The target is a small ubiquitin-related modifier (SUMO) from Thalictroideae, and the binder is a nanobody, numbered sequentially along the chain.

Target sequence: MSEAADDDHIKLKIKDQNGKEMFFRIKRTTELGKVIKTYCDRQAMDPKIVRFFCDGQRIRGSETPAELDMDDDVEIDAMIHQTGG

Starting nanobody: QVQLQESGGGLVQAGGSLRLSCAASGHTPTIGSYGWFRQAPGKEREFVGAIELLVGIDSYADSVKDRFTISRDNAKNTVYLEMNNLKPEDTAVYYCAAQDPGNRGFGSPDHMTYWGQGTQVTVSS

Folding the sequences together gives this model.
Amino acid sequence: MSEAADDDHIKLKIKDQNGKEMFFRIKRTTELGKVIKTYCDRQAMDPKIVRFFCDGQRIRGSETPAELDMDDDVEIDAMIHQTGG
Amino acid sequence: QVQLQESGGGLVQAGGSLRLSCAASGHTPTIGSYGWFRQAPGKEREFVGAIELLVGIDSYADSVKDRFTISRDNAKNTVYLEMNNLKPEDTAVYYCAAQDPGNRGFGSPDHMTYWGQGTQVTVSS
Repeated sequence: MSEAADDDHIKLKIKDQNGKEMFFRIKRTTELGKVIKTYCDRQAMDPKIVRFFCDGQRIRGSETPAELDMDDDVEIDAMIHQTGG
Repeated sequence: QVQLQESGGGLVQAGGSLRLSCAASGHTPTIGSYGWFRQAPGKEREFVGAIELLVGIDSYADSVKDRFTISRDNAKNTVYLEMNNLKPEDTAVYYCAAQDPGNRGFGSPDHMTYWGQGTQVTVSS
């Protein structure tokens, strides 16, 4: 059977600084900020102290997988930072 | 105010498949997300996967990626955990959990608002 219905979704991974990975399935039109918020909520993280990177480029949240031409199984790094602290 | 009832657990051979159901009743419009957790004897309860109802995003622990899938039937207020390629290490009591919209700190069992009673899954080698 064809998998044509999966063309509008991708799988992505968010990996923290300890190497722990969490996997998400999202539409290619979903704003990455929603994925980031879901990740932070699941990890009990304050989104103000964590930044997210794909291939060294910071993800700000308004981007979508479609806009960034992301392929399936893309990796996003979550890095804790401190501002003013 | 919300009751969760798991079903579908049982004994299955390694490599087999099983589908768990979590039926919600009561004030279900207040549910923002569902989660699946499991607890093996002598181990802590661990996250398996979750679905955020508003944004439609599902997530999974590394140990079950590509093997487990969460789906839902909104008309029945039911969430499913489809488990494929089961391994003896998947043996555990599986719990459905739910959380209100807007609650924070949702990556652990301590922050879920409602819990089911659990259903046993046993995978024999």

Every structure and every effect described here is computed: the complexes are predicted, and the effects are judged from their modelled interfaces, not measured.

## Variant 1: G to H at position 107

This variant changes G to H at position 107, in the binder's CDR3 loop, and is expected to hurt binding. The template here is the starting nanobody, for which the model finds no reliable placement on the target. The variant fares no better in that respect, so there are no dependable contacts at 107 before or after. Histidine brings a bulky, polar ring where glycine has no side chain, but the contacts cannot say why that costs anything. The template stays as it was.

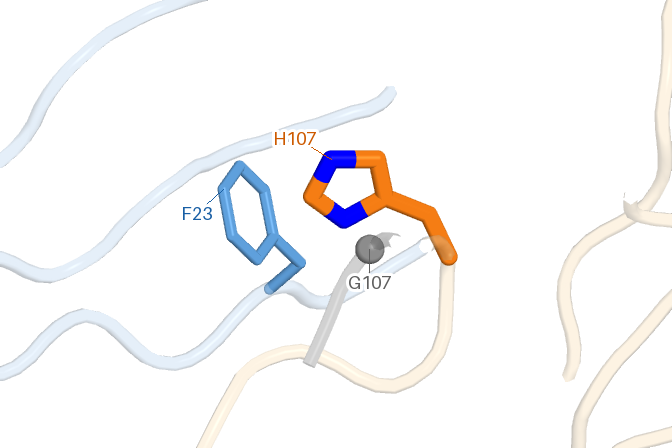
The G to H change at position 107, with the old side chain in gray, the new one in orange and the target's F23 in blue; the old binder is laid onto the new pose. Here and below, any dashes link polar atoms that lie close in one sampled model; the text follows the consensus of the predictions, so the two can differ.

## Variant 2: F to L at position 106

Next to that glycine in CDR3 sits F106, and here F becomes L. Predicted binding is essentially unchanged. The change swaps a flat aromatic ring for a smaller, branched aliphatic side chain, keeping the position greasy. Neither version is placed reliably against the target, so the result says little about what position 106 prefers. The starting nanobody remains the template.

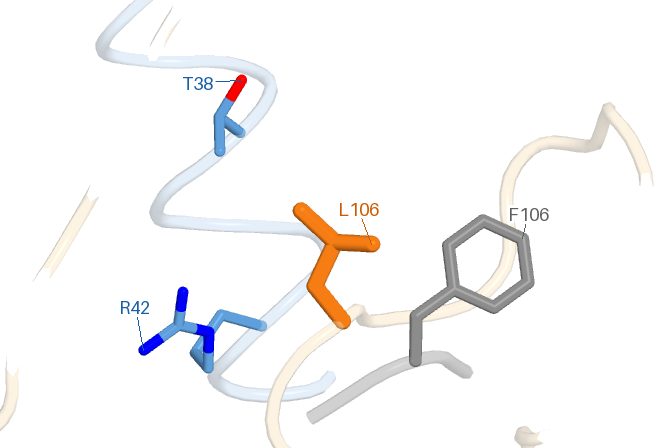
The F to L change at position 106, with the target's T38 and R42; the old binder is laid onto the new pose.

## Variant 3: F to Y at position 106

The same CDR3 residue now goes from F to Y, which keeps the aromatic ring and adds a hydroxyl group. By the model, the variant is about as likely to bind as the template. Again, no trustworthy contacts exist on either side of the comparison. A change can look neutral simply because the binder has no settled position in which its side chain could matter. The template is still the starting nanobody.

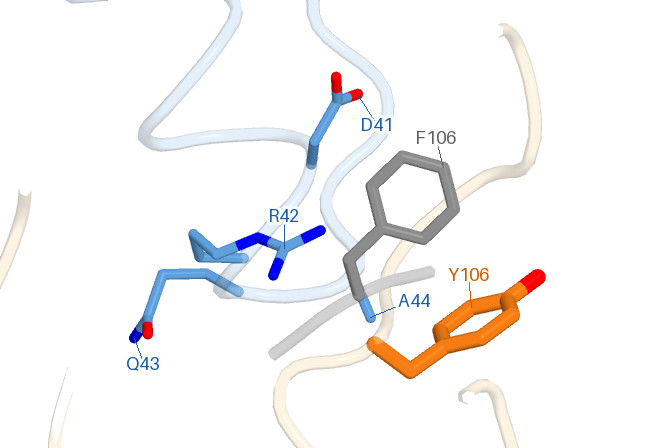
The F to Y change at position 106, with the target's D41, R42, Q43 and A44.

## Variant 4: D to E at position 58

Position 58 lies in CDR2, and the change is D to E. It brings a large predicted gain, and the complex now has a defined interface. E58 forms a salt bridge with the target's R25, lies against that residue's side chain, and shares a hydrogen bond with it from backbone to backbone. The negative charge suits the positive arginine. Aspartate carries the same charge, so the likely advantage of glutamate is its extra length. E58 is carried forward in the new template.

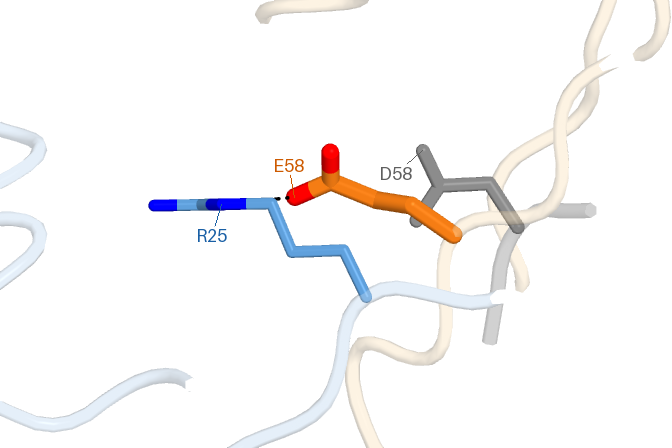
The D to E change at position 58, with the target's R25.

## Variant 5: F to Y at position 106

F to Y at position 106 is now tried on the E58 template, and this time computed binding goes down. F106 had rested against the target's T38; Y106 only brushes D41 and R42. Elsewhere, the binder's I57 gains contact with F24 and T38, but three hydrogen bonds disappear: from the side chain of S59 to the backbone of F23, and from the backbones of N103 and G105 to K37 and D41. Those losses may outweigh the gains. The E58 design remains the template.

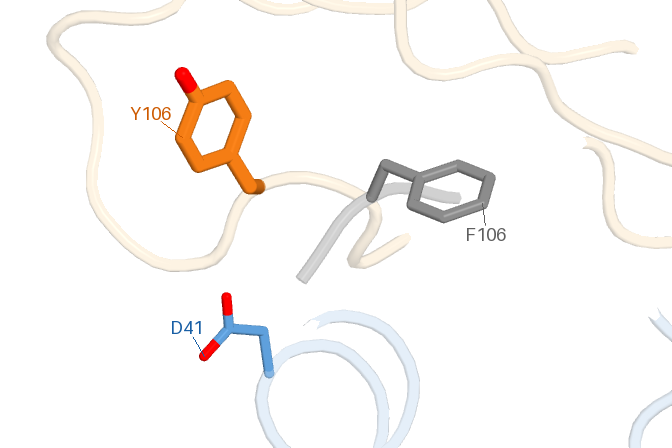
The F to Y change at position 106, with the target's D41; the old binder is laid onto the new pose.

## Variant 6: V to D at position 55

In CDR2, V becomes D at position 55, and the change is expected to help. V55 had made contact with the target's T30 and K34; D55 forms a salt bridge with K34 instead. An acidic side chain is a natural partner for a lysine, which probably accounts for some of the gain. The improvement comes even though S59 loses its hydrogen bonds to F23 and R42, and N103 loses its backbone bond to K37. The new template carries both D55 and E58.

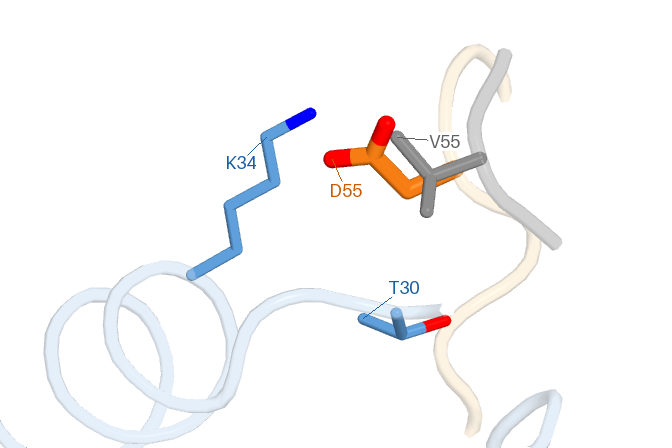
The V to D change at position 55, with the target's T30 and K34.

## Variant 7: E to D at position 58 and R to Y at position 104

Two changes come together here: E returns to D at position 58 in CDR2, and R becomes Y at position 104 in CDR3. The result is a large predicted loss. D58 keeps the salt bridge and the backbone hydrogen bond with the target's R25 but no longer lies snugly against it. R104 had rested beside K37, another positive residue; Y104 makes only slight contact with D41. The pair cannot show which change does the damage. The template is kept.

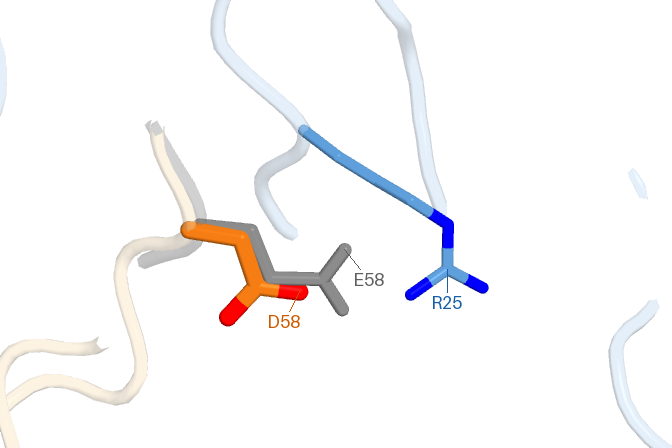
The E to D change at position 58, made together with R to Y at position 104, with the target's R25.

## Variant 8: I to L at position 57

I to L at position 57, in CDR2, makes the variant far less likely to bind, by the model. In the template, I57 nestles among the target's F24, I26, T30, K34 and V35. L57 still touches F24, I26 and K34 but loses T30 and V35. The two side chains are equally greasy and the same size, so the difference probably lies in shape: isoleucine branches closer to the backbone. The template keeps I57.

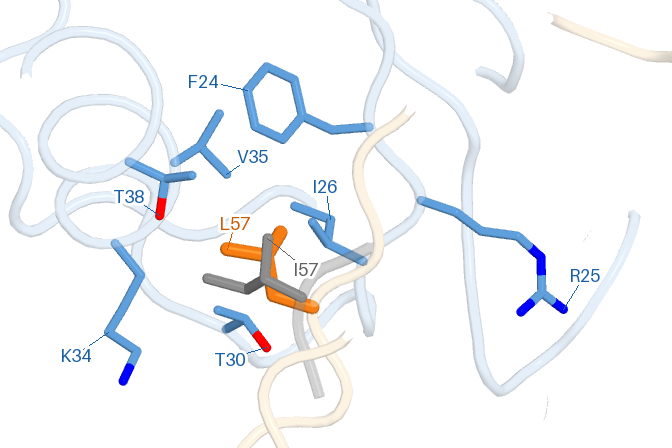
The I to L change at position 57, with the target's F24, I26, T30, K34 and V35 among the residues drawn.

## Variant 9: I to R at position 57 and F to Y at position 106

This variant combines I to R at position 57 in CDR2 with F to Y at position 106 in CDR3. Predicted binding is greatly reduced, and the model no longer places the binder reliably. I57 had filled a largely greasy patch on the target, while F106 had made only light contact with D41. A long, charged arginine is a poor match for that patch and a plausible cause, though the two changes are not separated here. The template does not move.

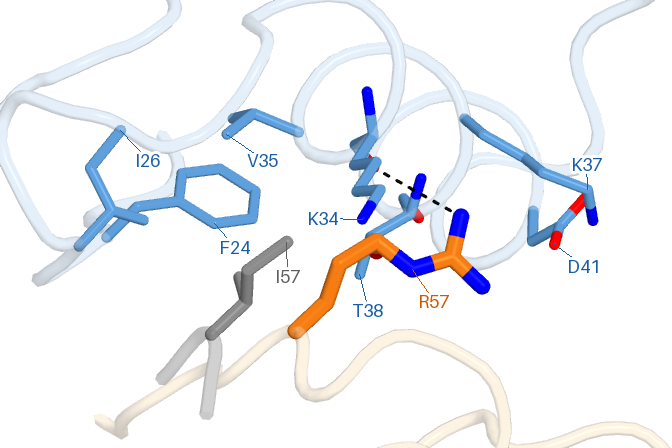
The I to R change at position 57, made together with F to Y at position 106, with the target's F24, I26, K34 and V35 among the residues drawn.

## Variant 10: G to N at position 107

At position 107 in CDR3, G becomes N, and the change is expected to hurt. Yet the local contacts grow: G107 had only grazed the target's R42, whereas N107 lies against it and shares a backbone-to-backbone hydrogen bond with it. Meanwhile, the salt bridge between the binder's D55 and K34 is lost. Whether that loss explains the result is unclear; what is clear is that more contact at 107 does not guarantee a better prediction. The template is retained.

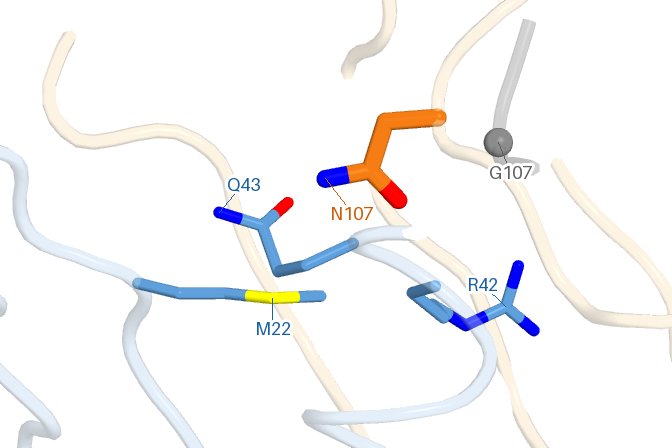
The G to N change at position 107, with the target's M22, R42 and Q43; the old binder is laid onto the new pose.

## Variant 11: R to H at position 104

R to H at position 104, in CDR3, leaves computed binding about where it was. R104 had leaned on the target's K37 despite their matching positive charges. H104 is smaller and only lightly touches K37 and D41. The salt bridge from D55 to K34 also drops out, yet the overall prediction barely shifts. Giving up an arginine that sits beside a lysine may cost little. With no gain, the template stands.

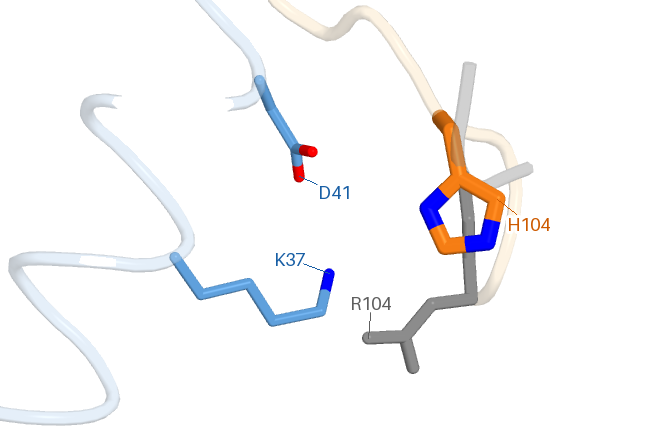
The R to H change at position 104, with the target's K37 and D41.

## Variant 12: D to K at position 55

Position 55 in CDR2 now goes from D to K, reversing its charge, and the variant is less likely to bind, by the model. The salt bridge with the target's K34 is replaced by contact between two lysines, which should repel each other. Other bonds appear: S59 reaches the backbone of F23 and also R42, and the backbone of F106 bonds to R42. These do not rescue the prediction. D55 stays in the template.

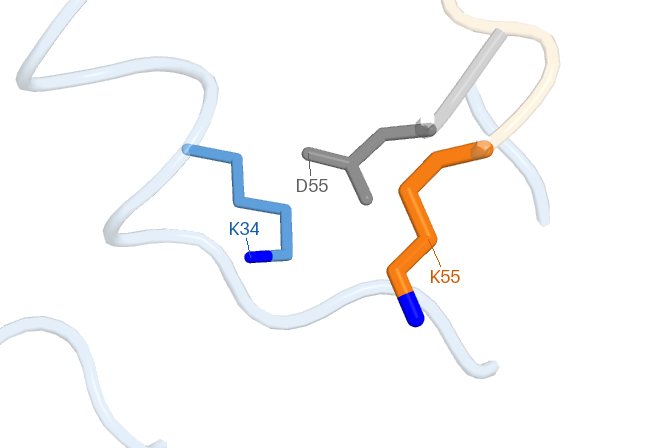
The D to K change at position 55, with the target's K34.

## Variant 13: G to P at position 107

G to P at position 107 replaces the most flexible residue in CDR3 with the most rigid, and a loss is predicted. The contacts barely register the change: both residues do no more than graze the target's R42. Proline restricts the backbone, so the loop may be less able to adopt the shape it needs, but the contacts neither confirm nor exclude this. G107 remains in the template.

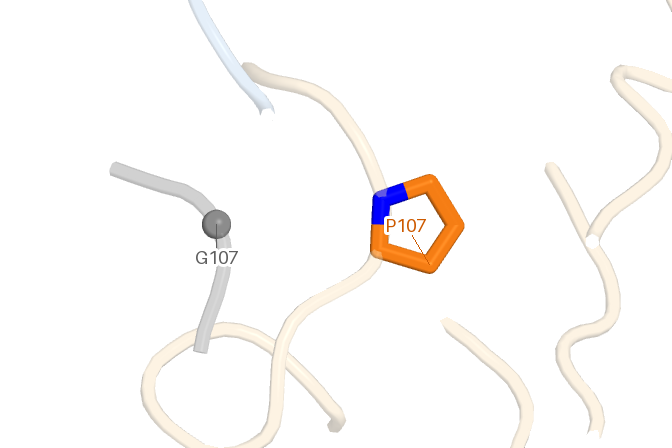
The G to P change at position 107, with no target residue close enough to be drawn; the old binder is laid onto the new pose.

## Variant 14: E to D at position 58

Here E to D at position 58, in CDR2, is tried alone, and it brings a large predicted loss. D58 keeps both the salt bridge and the backbone hydrogen bond with the target's R25; what goes is the close contact along that arginine's side chain. Charge is therefore not enough, and the shorter side chain is the likely weakness. This also shows that the change is harmful without any alteration at 104. The template keeps E58.

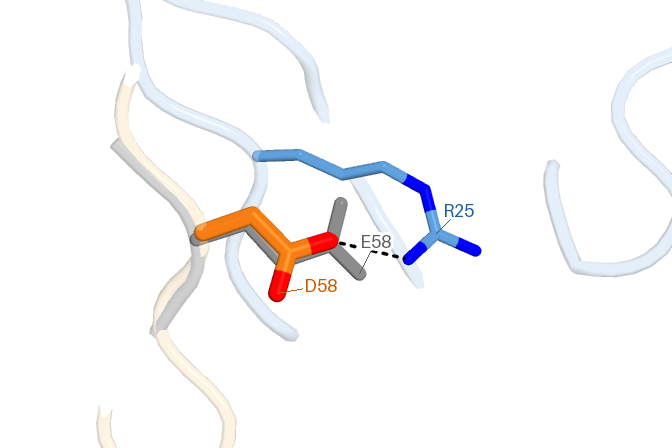
The E to D change at position 58, with the target's R25.

## Variant 15: G to D at position 107

Position 107 in CDR3 goes from G to D, and predicted binding is reduced. On paper the contacts look richer: D107 forms a salt bridge and a backbone-to-backbone hydrogen bond with the target's R42, G105 and S59 also bond to R42, and E52 touches T38. The listed contacts do not explain the loss. A strained loop is one possibility, but it is not visible here. The template is unchanged.

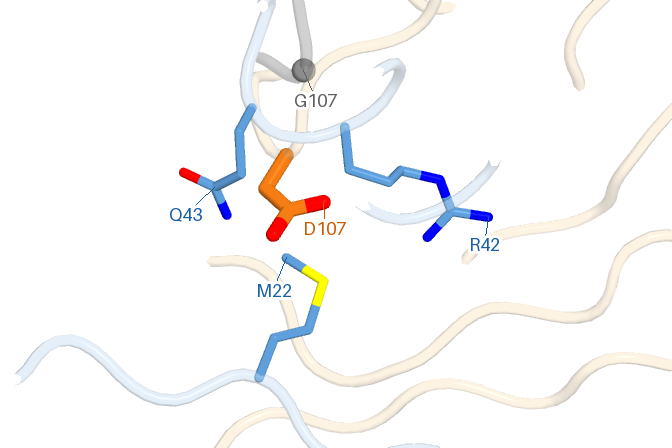
The G to D change at position 107, with the target's M22, R42 and Q43; the old binder is laid onto the new pose.

## Variant 16: I to H at position 57

I to H at position 57, in CDR2, is expected to hurt badly. The template's isoleucine sits among F24, I26, T30, K34 and V35 of the target; with histidine, the model finds no dependable placement at all. Histidine is polar, and its flat ring is a poor substitute for a compact greasy side chain in this setting. I57 is kept in the template.

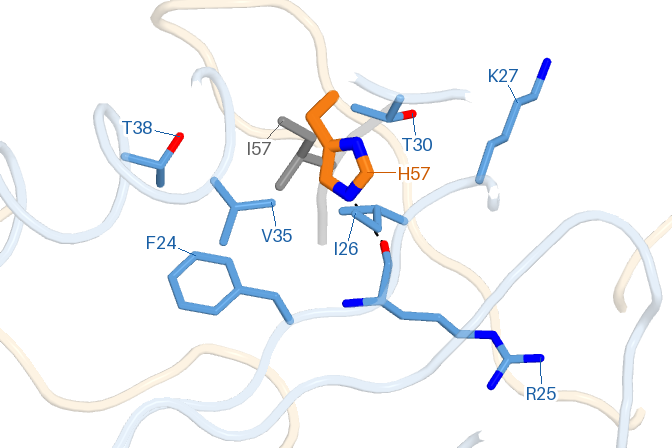
The I to H change at position 57, with the target's F24, I26, T30 and V35 among the residues drawn.

## Variant 17: F to Y at position 106 and S to G at position 108

Two CDR3 changes are made together, F to Y at position 106 and S to G at position 108, and predicted binding is improved. F106 had only skimmed the target's D41; Y106 now rests against P47, a pairing that aromatic rings often favor. S108 had no lasting contact, while G108 lightly touches D41, R42 and A44. E52 gains contact with T38, though D55 loses its salt bridge with K34. The credit belongs to the pair, since neither change is tested alone on this template. Both are carried forward.

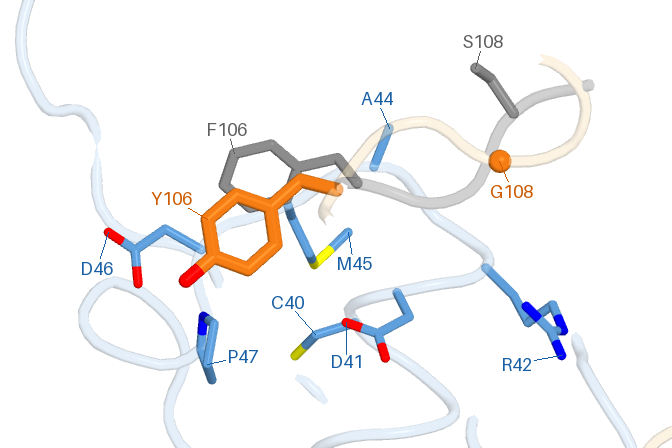
The F to Y change at position 106 and the S to G change at position 108, with the target's D41, R42, A44 and P47 among the residues drawn.

## Variant 18: G to Y at position 107

On the updated template, G becomes Y at position 107 in CDR3, with a large predicted loss. G107 had lightly touched the target's D41 and A44; Y107 lies against R42 and hydrogen-bonds to it. In exchange, F47 loses its own contact with R42, and E52 loses T38. The large ring may displace neighbors that were already well placed. The template keeps its glycine.

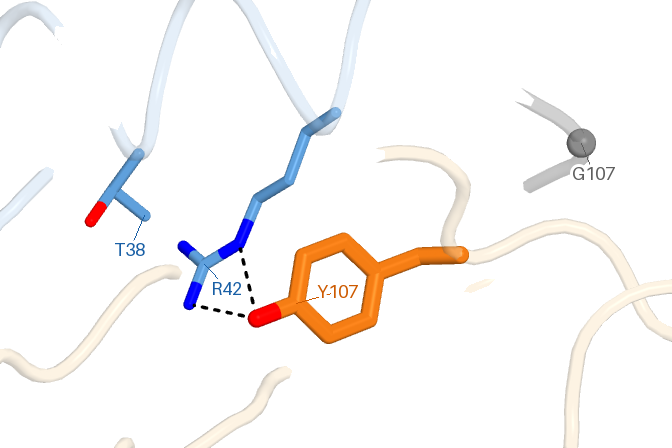
The G to Y change at position 107, with the target's T38 and R42; the old binder is laid onto the new pose.

## What this target wants from a binder

The best design overall is the one from variant 17, which differs from the start by D55, E58, Y106 and G108.

Final nanobody: QVQLQESGGGLVQAGGSLRLSCAASGHTPTIGSYGWFRQAPGKEREFVGAIELLDGIESYADSVKDRFTISRDNAKNTVYLEMNNLKPEDTAVYYCAAQDPGNRGYGGPDHMTYWGQGTQVTVSS

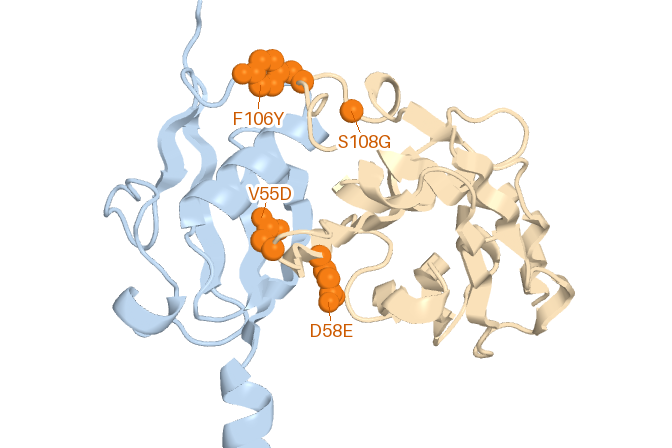
The whole final complex, with the target in pale blue, the binder in pale orange, and the side chains that differ from the start as orange spheres.

The predictions favor a binder that works mainly through CDR2. Position 57 needs isoleucine, set among F24, I26, T30, K34 and V35; leucine and histidine each look much worse, as does arginine in a paired change. Position 58 needs an acid long enough to lie along R25 as well as pair with it, so glutamate is preferred to aspartate. Position 55, facing K34, favors aspartate over valine or lysine, although its salt bridge is absent from the final model, where it still touches K34.

The framework adds support: F47 rests on M22 and R42, Y60 bonds backbone to backbone with F23, and D66 pairs with K11. E52 in CDR2 forms a salt bridge with R42.

In CDR3, position 107 is best left as glycine: histidine, asparagine, proline, aspartate and tyrosine all look worse, even when they add contacts. Tyrosine at 106 is predicted to help only together with glycine at 108, and by itself it is neutral or harmful on earlier templates. Position 104 seems to tolerate histidine as well as arginine.

The things to avoid are polar or charged side chains at 57, a positive charge facing K34, and any side chain at 107 chosen only because it reaches R42.